The target was glutaredoxin 2 from Gammaproteobacteria: MKPAVTLYHRDGCHLCERMLHELCSLRDELGFEIREVDIDEDPALRQRFHAKIPVLAVGEEILCCHFLDERGLRLELAGD

The starting antibody Fv, with heavy (H:) and light (L:) chains each numbered sequentially, was: VH: QVQLVQSGAEVKKPGASVKVSCKGSGYTFTDHNIHWVRQAPGQRLEWIGEIDPYYGEAYYNQKFKGRVTLTVDISASTAYMELSSLRSEDTAVYYCARRSFPDGRELGLDVWGQGTLVTVSS VL: DVVMTQSPLSLPVTPGEPASISCRSSQSLLLSNGNNFLNWYLQKPGQSPQLLIYGASNRASGVPDRFSGSGSGTDFTLKISRVEAEDVGVYYCMQNFETPYTFGQGTKVEIK

Co-folded model of the target and the binder:
């Protein structure tokens, strides 16, 4: 079962589009699934993440905000 | 050079409202949230809220909800904070500050306005 | 709300000597990539705050290298390796992990 990464985003977010593009380019090499979550569909997510998007989580932990931390992603997916 | 220039000091009676302006220059105004922070005499800094000028969306410290309104005028590169139902404990210096991401890294409030003293007295 | 607690609240220093300021948060500010949502600000007498340190340990542009930040999670430290007269003022830590964003009480650094 592939690990999931969750991208919290909203429409019109250029940094979100950039991060999704970067994740797609890494997906086959690193073997993960991308789950996209639109924060505008959930008031609790808007409250939590409005100023931090894009937010990337691996499992239940937030890995990075705004810009992809590729090194951090590789380490998190490798486990520690 | 990146600057935030605030409107001048205000003296108000209890129950009145005040609107402080914060004009940004030297950068793309819509790329950076504007935060509002106040400091009562001898007290710590207190976060009031922030506004995303791209979406026109504001987020507030719950302590001020219902009394504060944050707005922007994109064409004038200016953010506004309006505080209503003033009380003497609202006497403080009010700052605007820009959030930024140097070199694509997380950053705090990298540029601050000069501050606006609001005095509330009867 | 995340409570930020600084110590000491007053720090008289002799010029040329080191200084150290502690900041503790009521919850972790750490992301799983190792970044911390903790900033340090200096407010010199009569001035607006200025950013010193972001992400717990990164010096902002133009900040002298005698300033350093360290710590992770809930415990953070700002150090000044050799205090200069221009370093006087009130130092604040701030978390930008969760709204409302909150500041410590401030540490007043002054020359004795």

All structures and changes in binding described here were computed, and none was measured.

Candidate 1 carried L:Leu31→Ser in CDR-L1, where the leucine had rested against target strand residues Ile62, Leu63 and Cys64. It was flagged as probably looser than the starting design, which remained the parent sequence. No reliable bound structure emerged, but a small polar serine presumably could not cover this hydrophobic stretch.

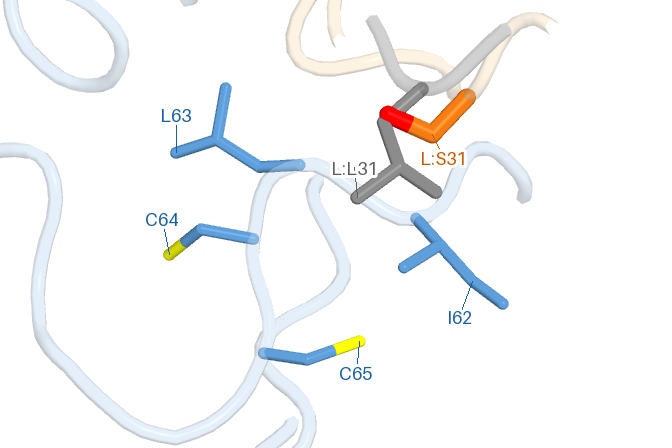
L:Leu31→Ser is overlaid on the parent pose beside target Ile62 to Cys65, with the old side chain gray, the new one orange and target residues blue. These views use one predicted model apiece and draw its polar contacts as dashes; the text follows the consensus of the predictions, so the two can differ.

Candidate 2 combined H:Tyr59→Gly + H:Gly104→Tyr. The CDR-H2 tyrosine had packed against target His50, while the CDR-H3 glycine had only grazed target Phe67. What the pair did, in the prediction, was reduce binding. The complex could not be placed with confidence, so the cost may have come from the lost ring, the added bulk or both.

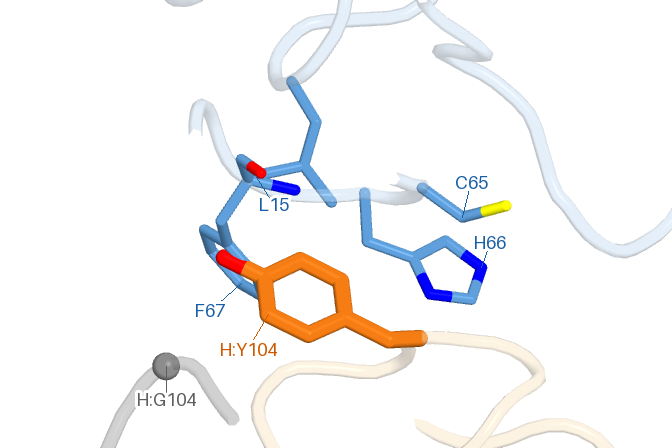
H:Gly104→Tyr is overlaid on the parent pose near target Leu15, His66 and Phe67.

Candidate 3 carried H:Tyr54→Ser + H:Phe101→Ser + L:Leu31→Val + L:Phe37→Tyr. In that order, the old residues had brushed target Gly12 and His14, packed against His66 and Phe67, covered Ile62 to Cys64, and leaned on Lys52 and Cys65. The model indicated a weaker interface. It gave no dependable pose, and although reduced hydrophobic packing was a plausible cause, no single substitution could be blamed.

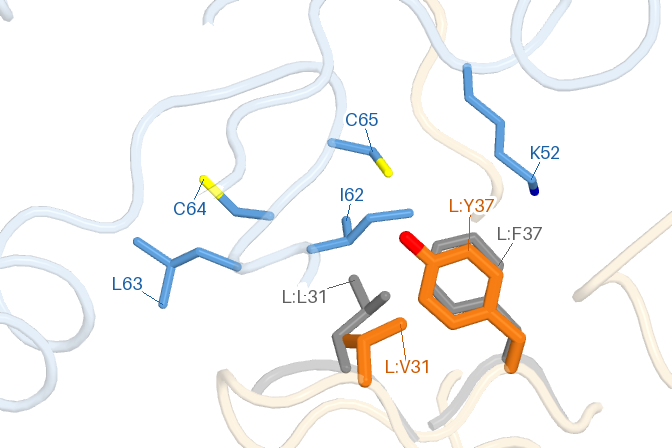
L:Leu31→Val + L:Phe37→Tyr are overlaid on the parent pose beside target Lys52 and Ile62 to Cys65.

Candidate 4 paired H:Tyr54→His + L:Thr99→Glu. The CDR-H2 tyrosine had made only glancing contact with target Gly12 and His14, as had the CDR-L3 threonine with target Gln47 and His50. For this pair, predicted binding improved greatly, and the candidate became the parent sequence. H:His54 hydrogen-bonded to the target Gly12 backbone, and L:Glu99 to target Gln47 and His50. Elsewhere, H:Phe101 gained packing against target Leu15, while H:Glu106 lost its hydrogen bond to target His66. Turning marginal contacts into hydrogen bonds probably explained the gain, though neither substitution was tested alone.

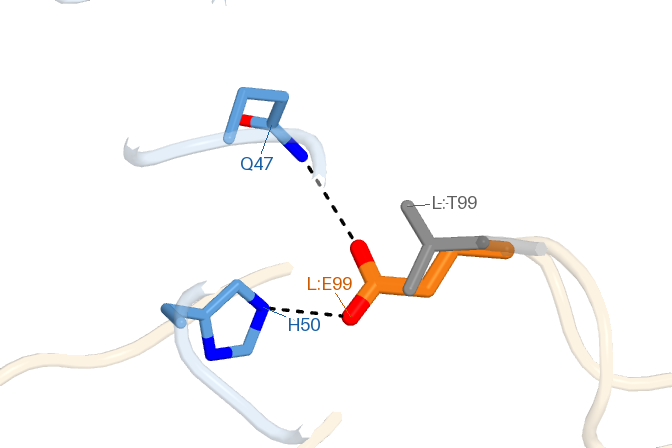
L:Thr99→Glu is shown with target Gln47 and His50.

Candidate 5 carried H:Tyr55→Phe in CDR-H2. The tyrosine had lain against target Arg10 and hydrogen-bonded to the backbone of Asp11 and Cys13 in the same loop. The substitution was rated probably indistinguishable from the parent sequence and was not kept. Phenylalanine packed against target Arg10, Gly12 and Cys13, and L:Tyr101 gained a hydrogen bond to target Lys52. These contacts may have offset the missing hydroxyl.

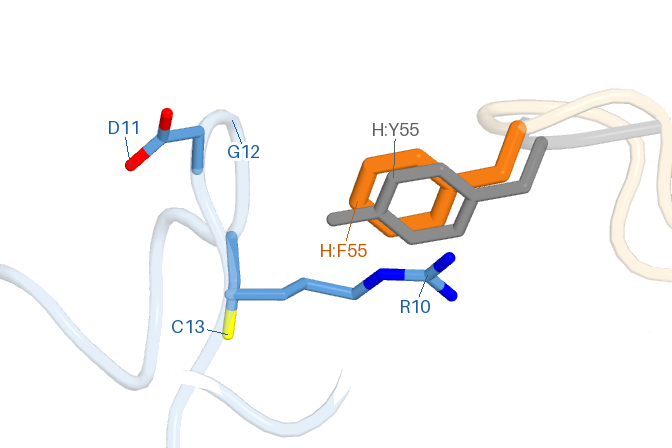
H:Tyr55→Phe is shown with target Arg10 to Cys13.

Candidate 6 introduced L:Leu31→Asn, replacing the leucine that covered target Ile62, Leu63 and Cys64. Its computed effect was a large reduction in binding. No trustworthy pose was obtained. Asparagine is close to leucine in size but polar, which suggested that the strand needed a nonpolar partner and that bulk alone would not serve.

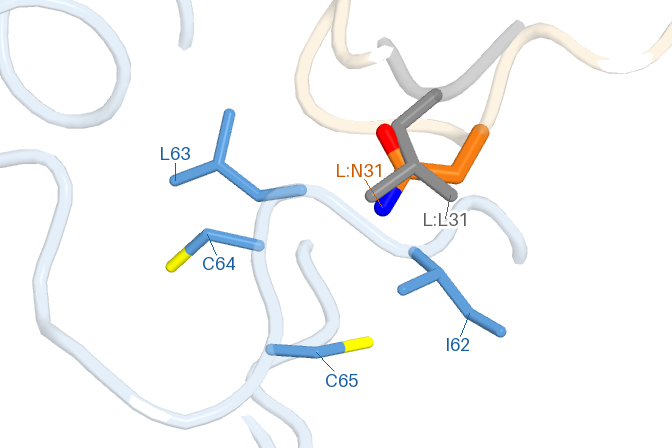
L:Leu31→Asn is overlaid on the parent pose beside target Ile62 to Cys65.

Candidate 7 carried H:Tyr55→Lys, removing the side chain that met target Arg10 and the Asp11 and Cys13 backbone. According to the model, the interface weakened sharply. The lysine sat close to the positively charged target Arg10, H:His54 lost its bond to target Gly12, and H:Phe101 came away from target Leu15. Since phenylalanine had been tolerated, charge repulsion and loss of the ring were the likely causes.

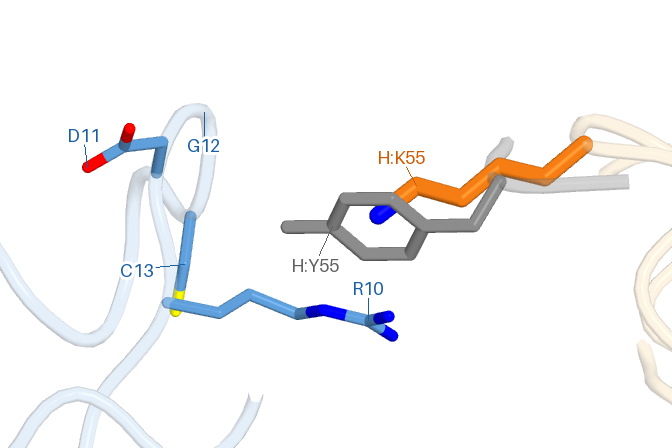
H:Tyr55→Lys is shown with target Arg10 to Cys13.

Candidate 8 combined H:Phe101→Leu + H:Gly104→Arg + L:Leu31→Asp + L:Phe97→Leu. H:Phe101 had packed against target Leu15, His66 and Phe67, and L:Leu31 against the strand, whereas H:Gly104 and L:Phe97 had merely skimmed target Phe67 and Lys52, respectively. With this set, predicted binding suffered severely. The new contacts could not be established. A carboxylate on the hydrophobic strand was one probable liability, in line with the earlier polar replacements of L:Leu31.

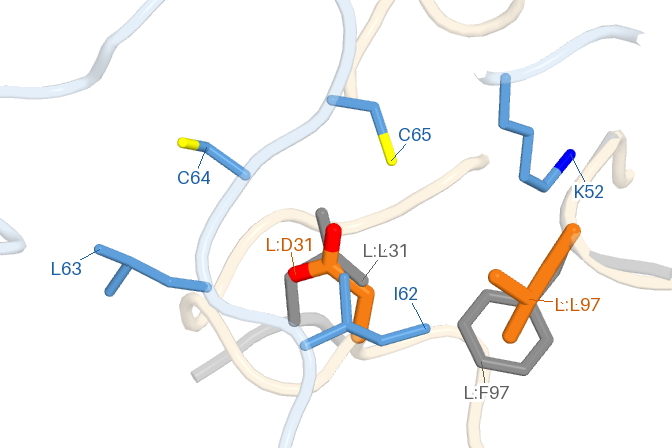
L:Leu31→Asp + L:Phe97→Leu are overlaid on the parent pose near target Lys52 and Ile62 to Cys65.

Candidate 9 altered CDR-H3 with H:Arg99→Gly + H:Phe101→Tyr. The arginine had hydrogen-bonded to the target Ala51 backbone, and the phenylalanine had contacted target Leu15, His66 and Phe67. The pair was flagged as probably much looser than the parent sequence. Glycine made no lasting contact, and tyrosine retained only target Phe67. L:Leu31 also lost target Leu63 and Cys64, and L:Ser32 its backbone pairing with target Ile62, suggesting that this part of CDR-H3 helped seat the light chain.

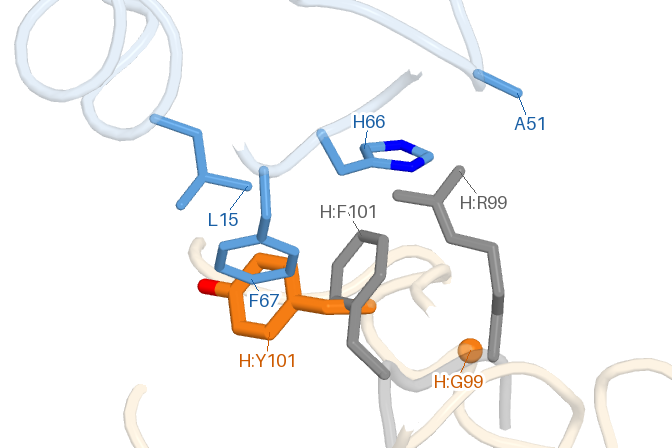
H:Arg99→Gly + H:Phe101→Tyr are shown with target Leu15, Ala51, His66 and Phe67.

Candidate 10 carried H:Phe101→Tyr + H:Gly104→Met. Both old residues had faced target Phe67, the glycine only lightly, and the phenylalanine had also reached target Leu15 and His66. What these substitutions did was cut predicted binding substantially. No convincing pose was found. H:Tyr101 had again appeared in a poor candidate, perhaps because its hydroxyl fitted badly, but its effect was not isolated.

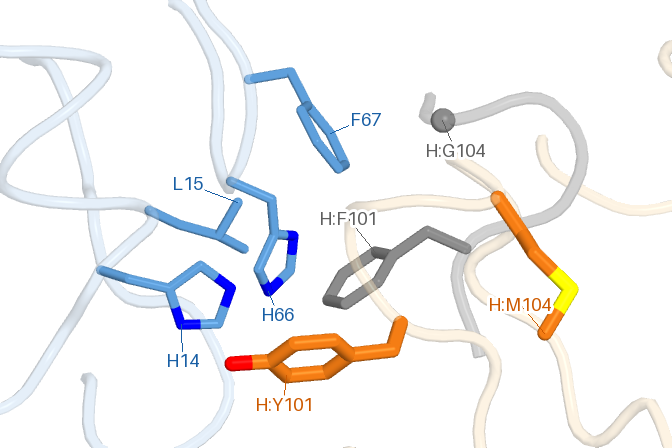
H:Phe101→Tyr + H:Gly104→Met are overlaid on the parent pose near target His14, Leu15, His66 and Phe67.

Candidate 11 carried H:Gly104→Tyr alone, at a position that scarcely reached target Phe67. The model reported a much weaker interface. Without a reliable pose the cause remained uncertain, although a bulky ring might have crowded the target or reshaped CDR-H3.

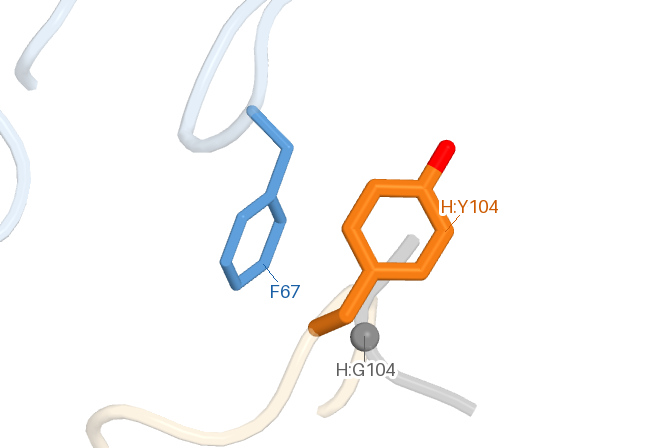
H:Gly104→Tyr is shown with target Phe67.

Candidate 12 combined H:Glu57→Ala + H:Arg105→Lys + L:Leu31→Ile + L:Ser32→Glu. H:Glu57 had formed a salt bridge with target Arg10 while lying near target Asp40, and H:Arg105 had grazed target Phe67. L:Leu31 had covered the strand, where L:Ser32 hydrogen-bonded to the target Ile62 backbone. For this combination, modelled binding suffered greatly. Alanine lost the salt bridge, lysine only brushed target His66, and isoleucine kept target Ile62 and Cys64 but not Leu63. L:Glu32 packed along the strand and kept the backbone pairing, yet approached target Glu61 and Glu76. Repulsion there and the lost contacts plausibly outweighed new packing of L:Glu99 against target His50.

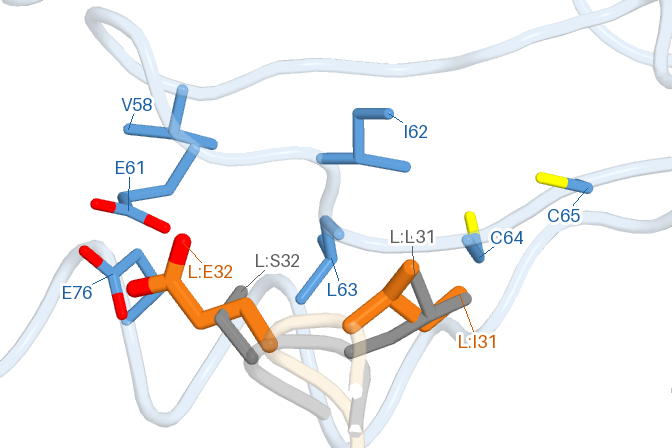
L:Leu31→Ile + L:Ser32→Glu are shown with target Glu61 to Cys65 and Glu76.

Candidate 13 introduced L:Leu30→Val at a CDR-L1 position with no persistent target contact. It was rated probably tighter than the parent sequence and took its place. Valine made no stable contact either, so the contacts did not explain the gain.

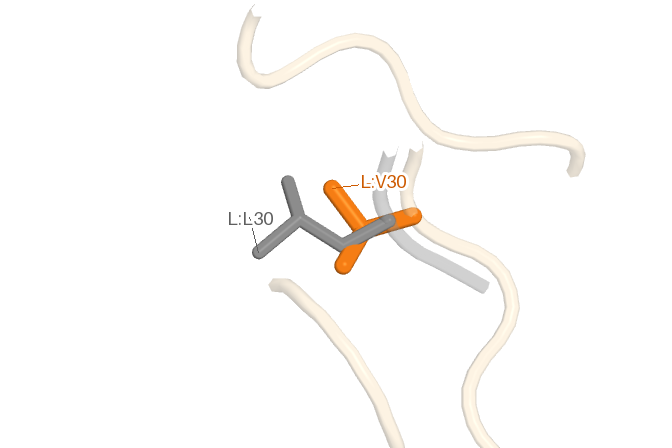
L:Leu30→Val is shown, with no target residue near enough to be drawn.

Candidate 14 carried L:Ser32→Ile, replacing the serine bonded to the target Ile62 backbone. Its predicted effect was essentially to leave binding as it was, and it was not retained. Isoleucine preserved the backbone pairing and packed against target Glu61, Ile62, Leu63 and Glu76. The added packing may simply have balanced the loss of the serine side chain's hydrogen bond.

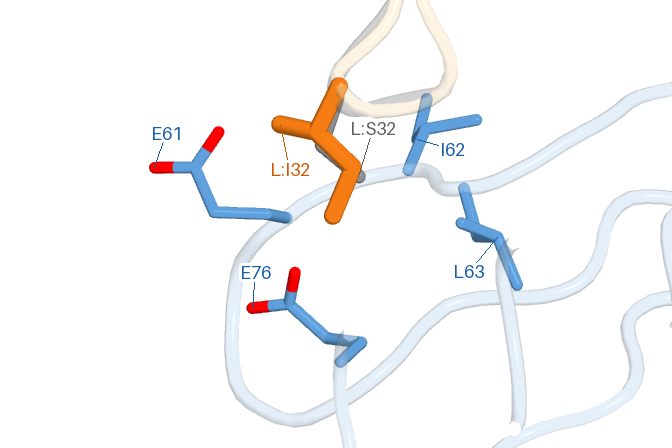
L:Ser32→Ile is shown with target Glu61, Ile62, Leu63 and Glu76.

Candidate 15 paired H:Tyr55→Asn + H:Gly104→Tyr. The old tyrosine had engaged target Arg10, Asp11 and Cys13, and the glycine had just reached target Phe67. The model indicated that the interface weakened. H:Asn55 only skimmed target Arg10, H:Tyr104 still made little contact with target Phe67, and H:His54 lost its bond to target Gly12. Asparagine was probably too small to hold this loop, though H:Gly104→Tyr had been unfavorable by itself.

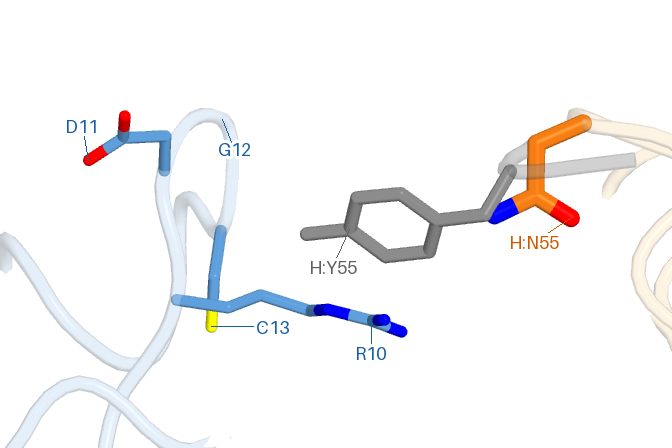
H:Tyr55→Asn is shown with target Arg10 to Cys13.

Candidate 16 carried H:His54→Phe + H:Tyr55→Phe + H:Arg105→Val + H:Glu106→Ala. The histidine and tyrosine had hydrogen-bonded to the target backbone from Asp11 to Cys13, the arginine had brushed target Phe67, and the glutamate had lacked a steady partner. As for this set, expected binding suffered heavily. No pose was dependable. H:Tyr55→Phe alone had been neutral, so stripping hydrogen-bonding groups from both CDR-H2 residues, or disturbing CDR-H3, seemed the likelier cause.

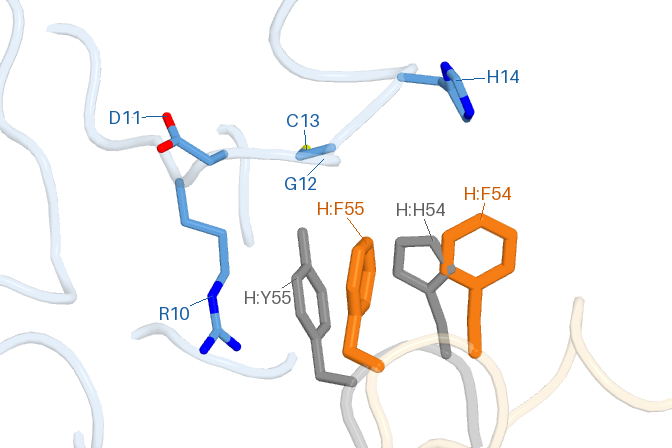
H:His54→Phe + H:Tyr55→Phe are overlaid on the parent pose beside target Arg10 to His14.

Candidate 17 combined H:Glu57→Asp + H:Gly104→Lys + H:Leu107→Pro + L:Ser32→Leu. In that order, the old residues had bridged to target Arg10 near Asp40, grazed Phe67, packed against His66 and bonded to the Ile62 backbone. The set was flagged as probably tighter and became the parent sequence. The shorter H:Asp57 kept the salt bridge without approaching target Asp40, and L:Leu32 kept the backbone pairing while packing against target Glu61, Ile62, Leu63 and Glu76. H:Lys104 and H:Pro107 touched the target only lightly. H:Tyr59 gained packing against target Gln47 and H:Glu106 regained its bond to target His66, while L:Asn96 lost its backbone bond to target Lys52. Reduced repulsion and broader packing may both have helped, but their contributions could not be separated.

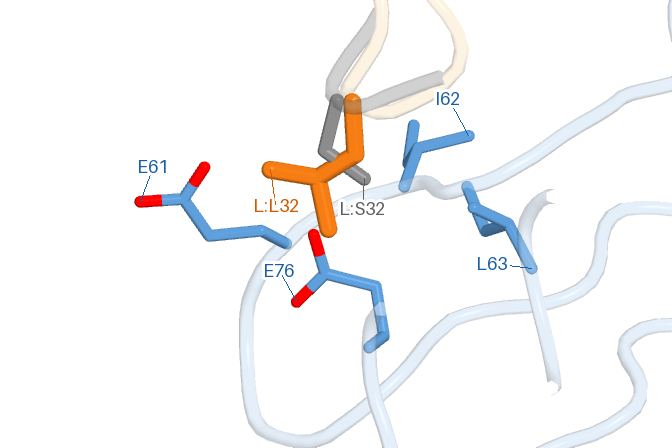
L:Ser32→Leu is shown with target Glu61, Ile62, Leu63 and Glu76.

Candidate 18 carried H:Pro102→Glu + L:Leu31→Trp. The proline had rested on target His66, and the leucine on target Ile62 to Cys64. What the pair did, as computed, was reduce binding greatly. Glutamate found no stable partner, while tryptophan reached target Lys52 and Cys65 but gave up Leu63. H:Glu106 lost its bond to target His66, and L:Leu32 its packing against target Ile62. Although H:Phe101 and H:Pro107 gained packing against target His66, and L:Phe37 against target Cys65, the larger ring or the missing proline may have unsettled the loops.

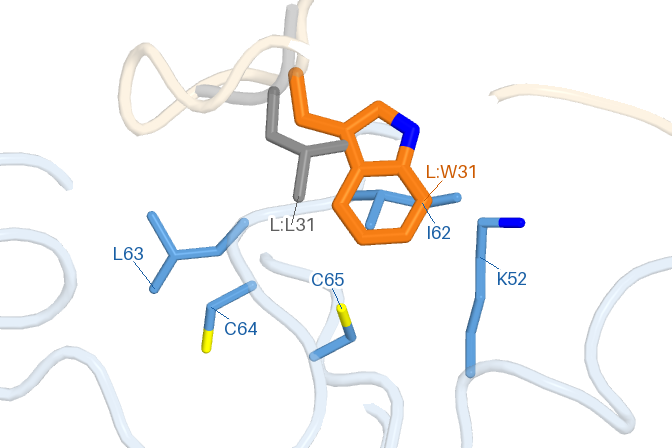
L:Leu31→Trp is shown with target Lys52 and Ile62 to Cys65.

Candidate 17 was the best design overall, with a confidently modelled interface and far stronger predicted binding than the start. It had accumulated H:Tyr54→His + H:Glu57→Asp + H:Gly104→Lys + H:Leu107→Pro + L:Leu30→Val + L:Ser32→Leu + L:Thr99→Glu, giving the sequence: VH: QVQLVQSGAEVKKPGASVKVSCKGSGYTFTDHNIHWVRQAPGQRLEWIGEIDPHYGDAYYNQKFKGRVTLTVDISASTAYMELSSLRSEDTAVYYCARRSFPDKREPGLDVWGQGTLVTVSS VL: DVVMTQSPLSLPVTPGEPASISCRSSQSLVLLNGNNFLNWYLQKPGQSPQLLIYGASNRASGVPDRFSGSGSGTDFTLKISRVEAEDVGVYYCMQNFEEPYTFGQGTKVEIK

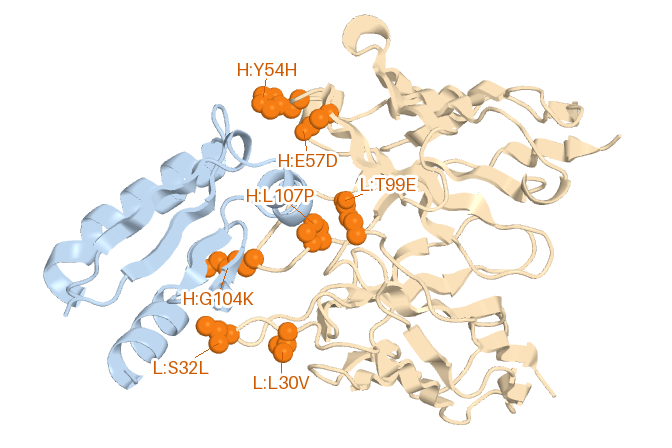
The final complex is shown with the target pale blue, the binder pale orange and side chains differing from the start as orange spheres.

Along the target strand from Glu61 to Cys65, the predictions favored a largely hydrophobic CDR-L1: leucine at L:31, an uncharged residue at L:32 that preserved backbone pairing, and L:Asn33 bonded to target Leu63 and Asp69. Valine was preferred at L:30 without touching the target. At the target loop from Arg10 to Cys13, they favored a hydrogen-bonding histidine at H:54, an aromatic ring at H:55 and an acidic residue at H:57. Around target Gln47, His50 and Ala51, the preferred design used hydrogen bonds from L:Glu99 and H:Arg99 and packing from H:Tyr59, while H:Pro102 and H:Glu106 held target His66. Several of these preferences rested on combined substitutions or on contacts alone.

The predictions most clearly disfavored polar residues at L:31, lysine at H:55 beside target Arg10, and tyrosine at H:104. Combined substitutions also argued, less directly, against replacing H:Phe101 or placing an acidic residue at L:32 beside target Glu61 and Glu76.